Antibody substitutions at a mixed polar and aromatic site on a cupin

How does an antibody cover an oily patch while satisfying the polar groups beside it? This site on a cupin domain-containing protein from Microbulbifer has strands bearing aromatic side chains, bordered by loops rich in histidines and acids. Burying rings is generally favorable, but polar groups that lose their water need new partners.

Target sequence: MSKHHIMFEHESASTIETVDAPDFTSHENMSGWKARAVEDAGIFMFQFEIDPGAVEYPIHTSDEAWLAYVVSGHGTLYAGDAGENRTEGITYGAGDFITFKPNTPHGWVNGDDKSLILLAKVSHSV

Starting antibody Fv, heavy and light variable domains: VH: EVQLVQSGAEVKKPGSSVKVSCKASGYTSNMVAYSWVRQAPGQGLEWMGEIMAILGLTYYAQKFQGRVTITADESTSTAYMELSSLRSEDTAVYYCARSRVFVPEPPYWGQGTLVTVSS VL: NFMLTQPHSVSESPGKTVTISCTRSSGDIGSNPVQWYQQRPGSAPTTVIYRDNKRPSGVPDRFSGSIDSSSNSASLTISGLKTEDEADYYCQSYDDTTGEYVFGGGTKLTVL

Here is the predicted structure of the unmutated complex.
């Protein structure tokens, strides 16, 4: 079971608290995609676990910048246009970093292995 | 805890549009989905669509495809549902419901917004 | 696509047990999680069961949900009926073929 270890200062020393990490869960409209998230240290971070044969993640945008890291697996990242059409694609694999600039159309299709992708953005400040 | 507050009741003429808002108080930074469900007088619940704004995904019931637009503003924690080309049979209470995506939790419902379509 | 069929109304006395059925017309009831909503007159719905058999915090344990594969149905069971349980009850599930959420037609529970 994955853990979330939290280290913080208390009375001029380090303290460690440990909780279970969230479980991966699915959503009906994203067959083959599972996710879990942690928010701490000003960062919203989540992981996608993507099965072979998962439905395509269609071209979409976000107002926010995202940084992703491919922990394992591979797939195809697609650029897109305002009409939600693919324009070009590039393969990604384990060890790659991907930056999604704000308002940039993109989508992706998993390869023939299970993939684990870590994604992060700056937390909502409110 | 999360509370959902919807915009007030509206009276509309046939052929016009209505835009209902749904603001979440106590916003969390987790991924969320907003769903829209309506209920005509004396009738059951009817799903209209959902938006998962952080994921950039929107889904519509086929019955409303082309007439409904669901949007969200993440900075204000507010979802919107716009229904165009209104008819008398669109008279209903419109509910928003909010849940976190990829978290097994129950949805929370707004108070409802009565939209009356009459000449 | 499928329909979810519920009895139009059910009634039972305080302290007794009632079961409200939700039958799926085609495909497997077990294919997707079933939710149950309570709607008191003049109020918004609230969730009483989600993911077949889970209770939200604050919902009494006298509310329970179950799935019966042989009849292709879900059930909401309310034991120890109280007058405040008088409401309309709706089941809901996801339809993989249309990508839409489907509600049952609703059941009016009367507590006599």

Every structure and binding outcome here is computed rather than measured. Numbering is sequential along each chain, not by an antibody scheme. Each variant is compared with the parent sequence, meaning the best design so far.

1. Heavy Y59E replaces a CDR-H2 tyrosine that lies against target Asn29 and hydrogen-bonds to its backbone. Computed binding goes down. The complex cannot be modelled reliably, so the new contacts are unknown, but glutamate lacks both the ring and the hydroxyl donor.

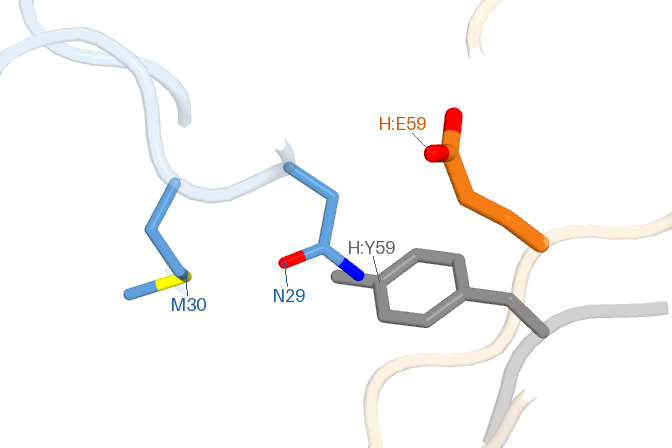
Heavy Y59E beside target Asn29 and Met30, with the old side chain gray, the new one orange and target residues blue. The close-ups each come from a single predicted structure, whose polar contacts are dashed; the text goes by what most predictions agree on, which may be fewer bonds.

2. Light Y94H changes a CDR-L3 tyrosine that touches target Glu28 and Asn29 and hydrogen-bonds to the latter. The variant outperforms in silico and becomes the parent sequence. Histidine keeps those contacts, and the backbone of light Gly99 gains a hydrogen bond to target Asn29. The smaller ring may let the loop settle closer.

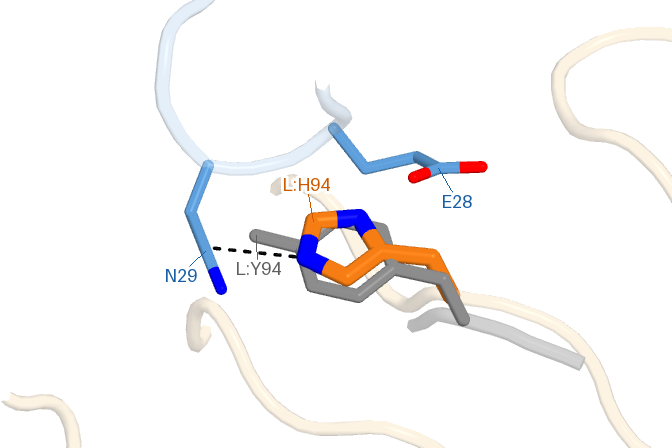
Light Y94H with target Glu28 and Asn29.

3. Heavy L55F+L57Y alters CDR-H2, where Leu55 contacts target Phe46 and makes a backbone hydrogen bond to target Tyr57, while Leu57 rests on target Met30, Tyr57 and Pro58. The pair is predicted to be deleterious. The new phenylalanine meets target Phe48 and Tyr57 without the hydrogen bond, and the new tyrosine keeps only Met30 and Pro58. The rings may be too bulky, though neither can be blamed individually.

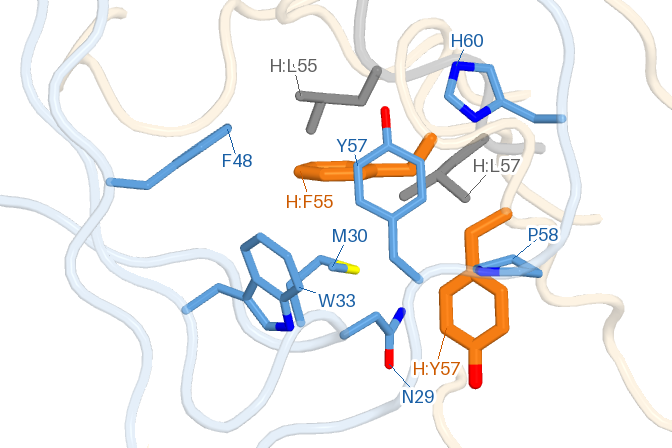
Heavy L55F+L57Y among target residues including Met30, Phe48, Tyr57 and Pro58.

4. Heavy F102L swaps a CDR-H3 ring that contacts target Thr25, Ser26, His27, Lys34, Ala35 and Phe46. This variant underperforms in silico. Leucine retains a backbone hydrogen bond to Thr25 but loses the packing, suggesting that it takes a broad side chain to bridge loop and strands here.

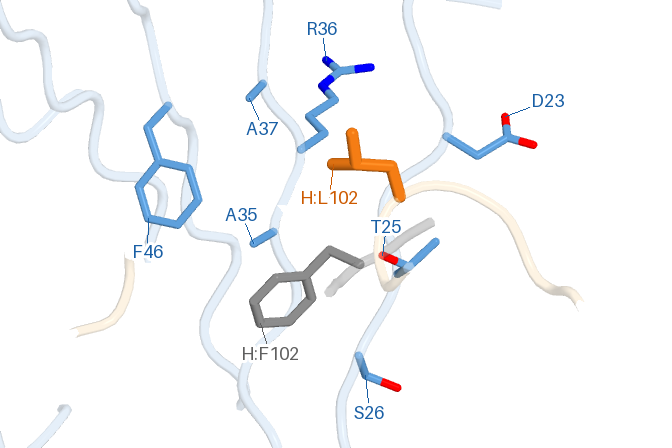
Heavy F102L near target Thr25, Ser26, Ala35 and Phe46.

5. Heavy G56Y adds a side chain where CDR-H2 only grazes target His60 and Thr61. The substitution is predicted to be neutral and is not kept. Tyrosine lies along target His60, Thr61 and Ser62 and hydrogen-bonds to Asp63. Those gains may be offset by dehydrating a polar loop or losing glycine's backbone freedom.

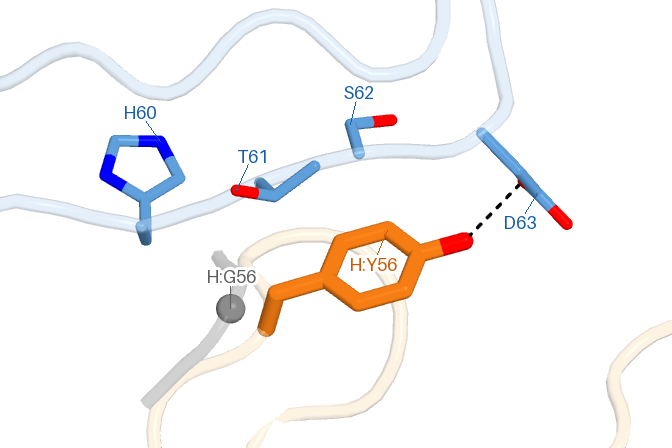
Heavy G56Y with target His60, Thr61, Ser62 and Asp63.

6. Heavy E50R + light N32D changes a CDR-H2 glutamate that hydrogen-bonds to target His27 and Asn29, and a CDR-L1 asparagine that brushes target Glu28. Computed binding goes down sharply, and no dependable model of the complex emerges. Arginine replaces an acceptor with a long, positive donor, and aspartate may repel Glu28, so either could contribute.

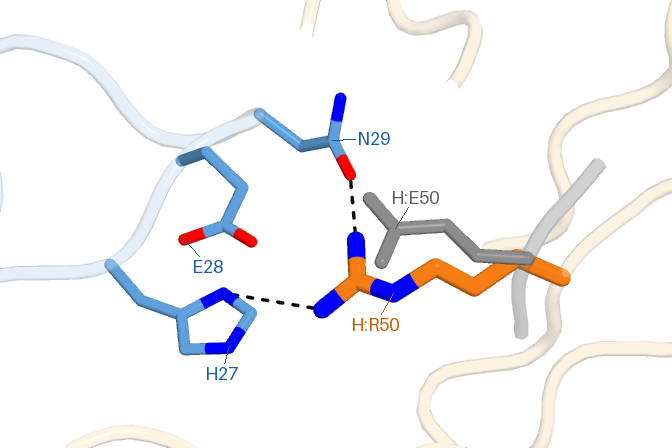
Heavy E50R with target His27, Glu28 and Asn29.

7. Light Y101H replaces a CDR-L3 tyrosine that hydrogen-bonds to target Glu28. In silico, it underperforms the parent sequence. Histidine makes only faint contact with Glu28, probably because it cannot reach as far as the tyrosine hydroxyl.

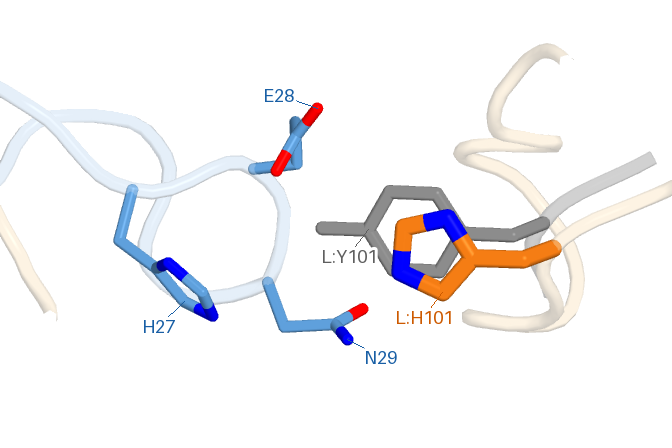
Light Y101H beside target His27, Glu28 and Asn29.

8. Heavy T28H alters a CDR-H1 threonine in marginal contact with target Val126. Computed binding is essentially unchanged, and the parent sequence stays. Histidine finds no lasting partner, as might be expected at the rim, although heavy Met31 picks up target Ala37.

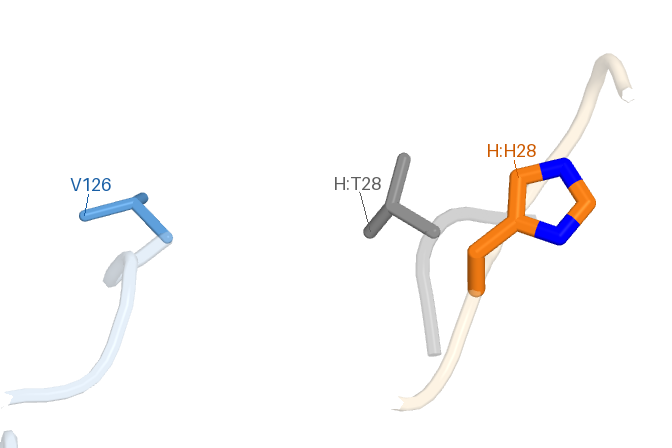
Heavy T28H with target Val126.

9. Heavy A33L enlarges a CDR-H1 alanine that has no consistent contact with the target. Predicted to be beneficial, it is carried forward. Leucine only skims target His27, but heavy Asn30 gains a hydrogen bond to target Lys121. The benefit may therefore be indirect, through the positioning of CDR-H1.

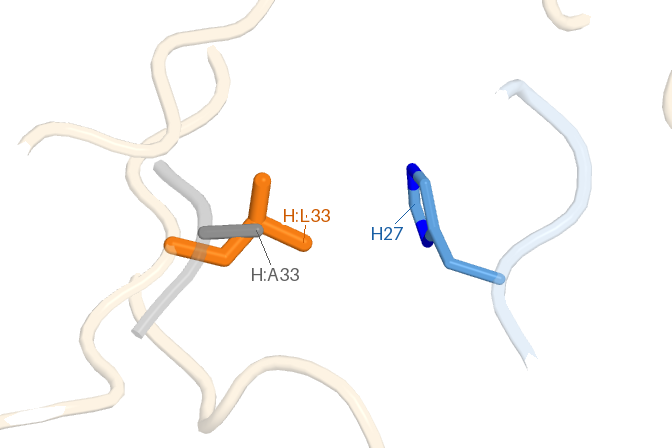
Heavy A33L with target His27.

10. Heavy Y59L returns to the tyrosine that rests on target Asn29 and bonds to its backbone. Computed binding goes down by a wide margin. Leucine still touches Asn29 but makes no hydrogen bond. Together with Y59E, this suggests that the position needs a donor held at tyrosine's reach.

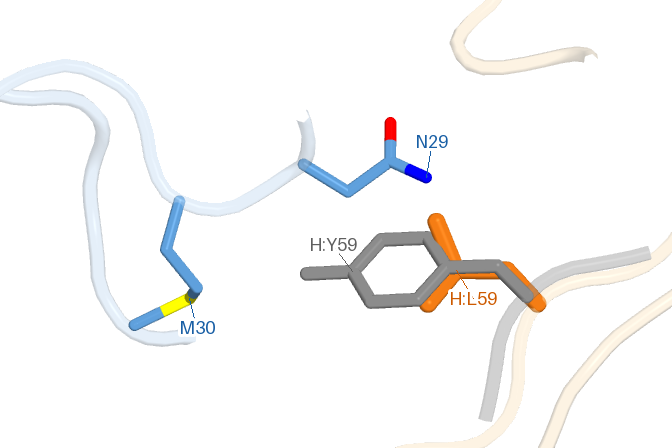
Heavy Y59L beside target Asn29 and Met30.

11. Heavy E50T puts a short, neutral residue in place of the glutamate bonded to target His27 and Asn29. It is predicted to be strongly deleterious. Threonine makes no persistent target contact, and light His94 stops packing against Asn29. Glutamate's length and accepting oxygens appear to help organize this part of the interface.

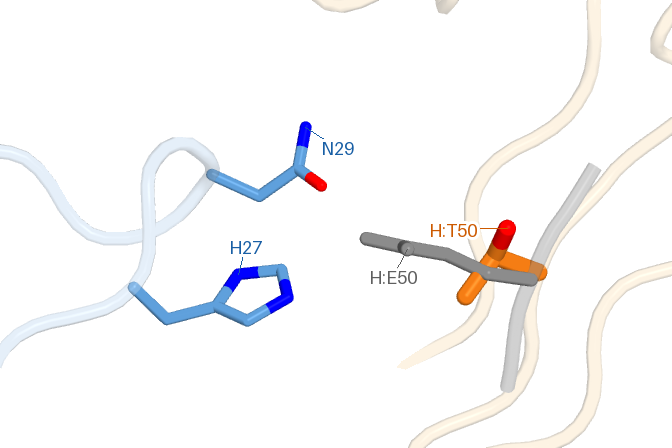
Heavy E50T with target His27 and Asn29.

12. Heavy A53V + light E100D changes residues in CDR-H2 and CDR-L3, neither in regular contact with the target. Computed binding goes up, and both join the parent sequence. Neither new side chain engages the target, but heavy Met52 and Leu55 now meet target Met30, and heavy Ile54 meets target Phe46. A subtle reshaping of CDR-H2 is plausible, though the credit cannot be divided between the substitutions.

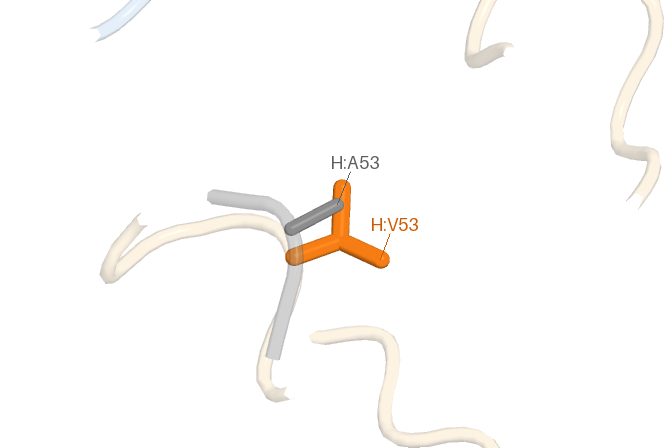
Heavy A53V, with no target residue near enough to draw.

13. Heavy E50Y+V101T replaces the glutamate bonded to target His27 and Asn29, along with a CDR-H3 valine that leans on His27. The variant underperforms badly in silico. Both new residues touch His27 and tyrosine bonds to Asn29, but the His27 hydrogen bond is gone. Heavy Phe102 gains contacts while heavy Met31, Ile54 and Leu55 lose some. Loss of the carboxylate would fit every variant at heavy position 50, although V101T may contribute.

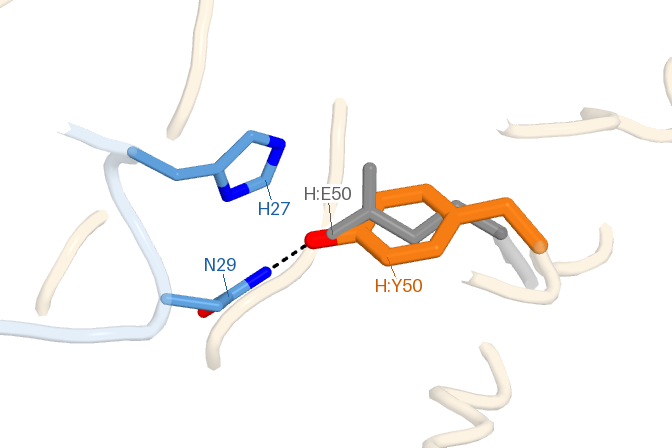
Heavy E50Y with target His27 and Asn29.

14. Heavy M52I exchanges a CDR-H2 methionine lying against target His27 and Met30. It outperforms the parent sequence in silico and is kept. Isoleucine retains only the His27 contact, so the contacts do not explain the gain. A less flexible side chain may cost less to hold in place.

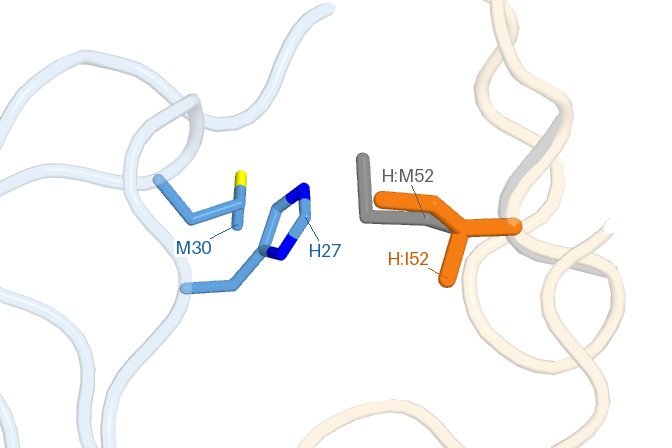
Heavy M52I with target His27 and Met30.

The best design overall is variant 14, combining heavy A33L+M52I+A53V with light Y94H+E100D. It far outperforms the start in silico, and its interface is modelled with confidence.

Final sequence: VH: EVQLVQSGAEVKKPGSSVKVSCKASGYTSNMVLYSWVRQAPGQGLEWMGEIIVILGLTYYAQKFQGRVTITADESTSTAYMELSSLRSEDTAVYYCARSRVFVPEPPYWGQGTLVTVSS VL: NFMLTQPHSVSESPGKTVTISCTRSSGDIGSNPVQWYQQRPGSAPTTVIYRDNKRPSGVPDRFSGSIDSSSNSASLTISGLKTEDEADYYCQSHDDTTGDYVFGGGTKLTVL

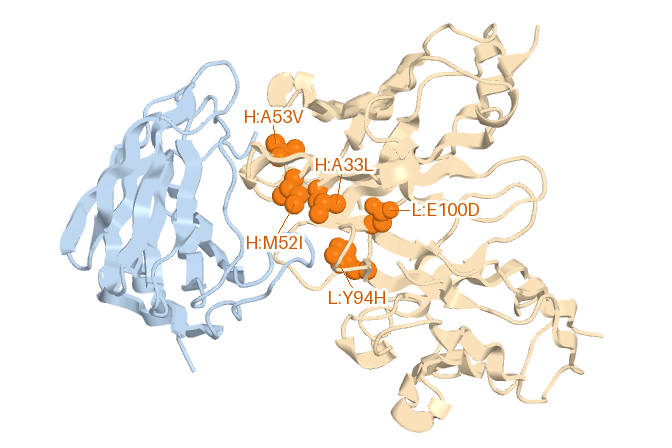
The final complex, with the target pale blue, the antibody pale orange and side chains that differ from the start as orange spheres.

What does this target want from a binder? The predictions favor precise polar partners for its loop from His27 to Asn29: glutamate at heavy 50, tyrosines at heavy 59 and light 101, and histidine at light 94. On the hydrophobic surface alongside, they favor phenylalanine at heavy 102, isoleucine at heavy 52 and leucines at heavy 55 and 57. In the final model, heavy Ile54 covers target Phe44, Phe46 and Trp66, while heavy Asn30 bonds to target Glu39 and Lys121.

Positions with little direct contact also matter, with the predictions favoring heavy Leu33 and the pairing of heavy Val53 with light Asp100. They argue against removing the heavy 50 carboxylate, shortening heavy Tyr59 or light Tyr101, shrinking heavy Phe102, or placing rings at heavy 55 and 57 together. Extra contacts alone, as at heavy 56, do not guarantee better computed binding.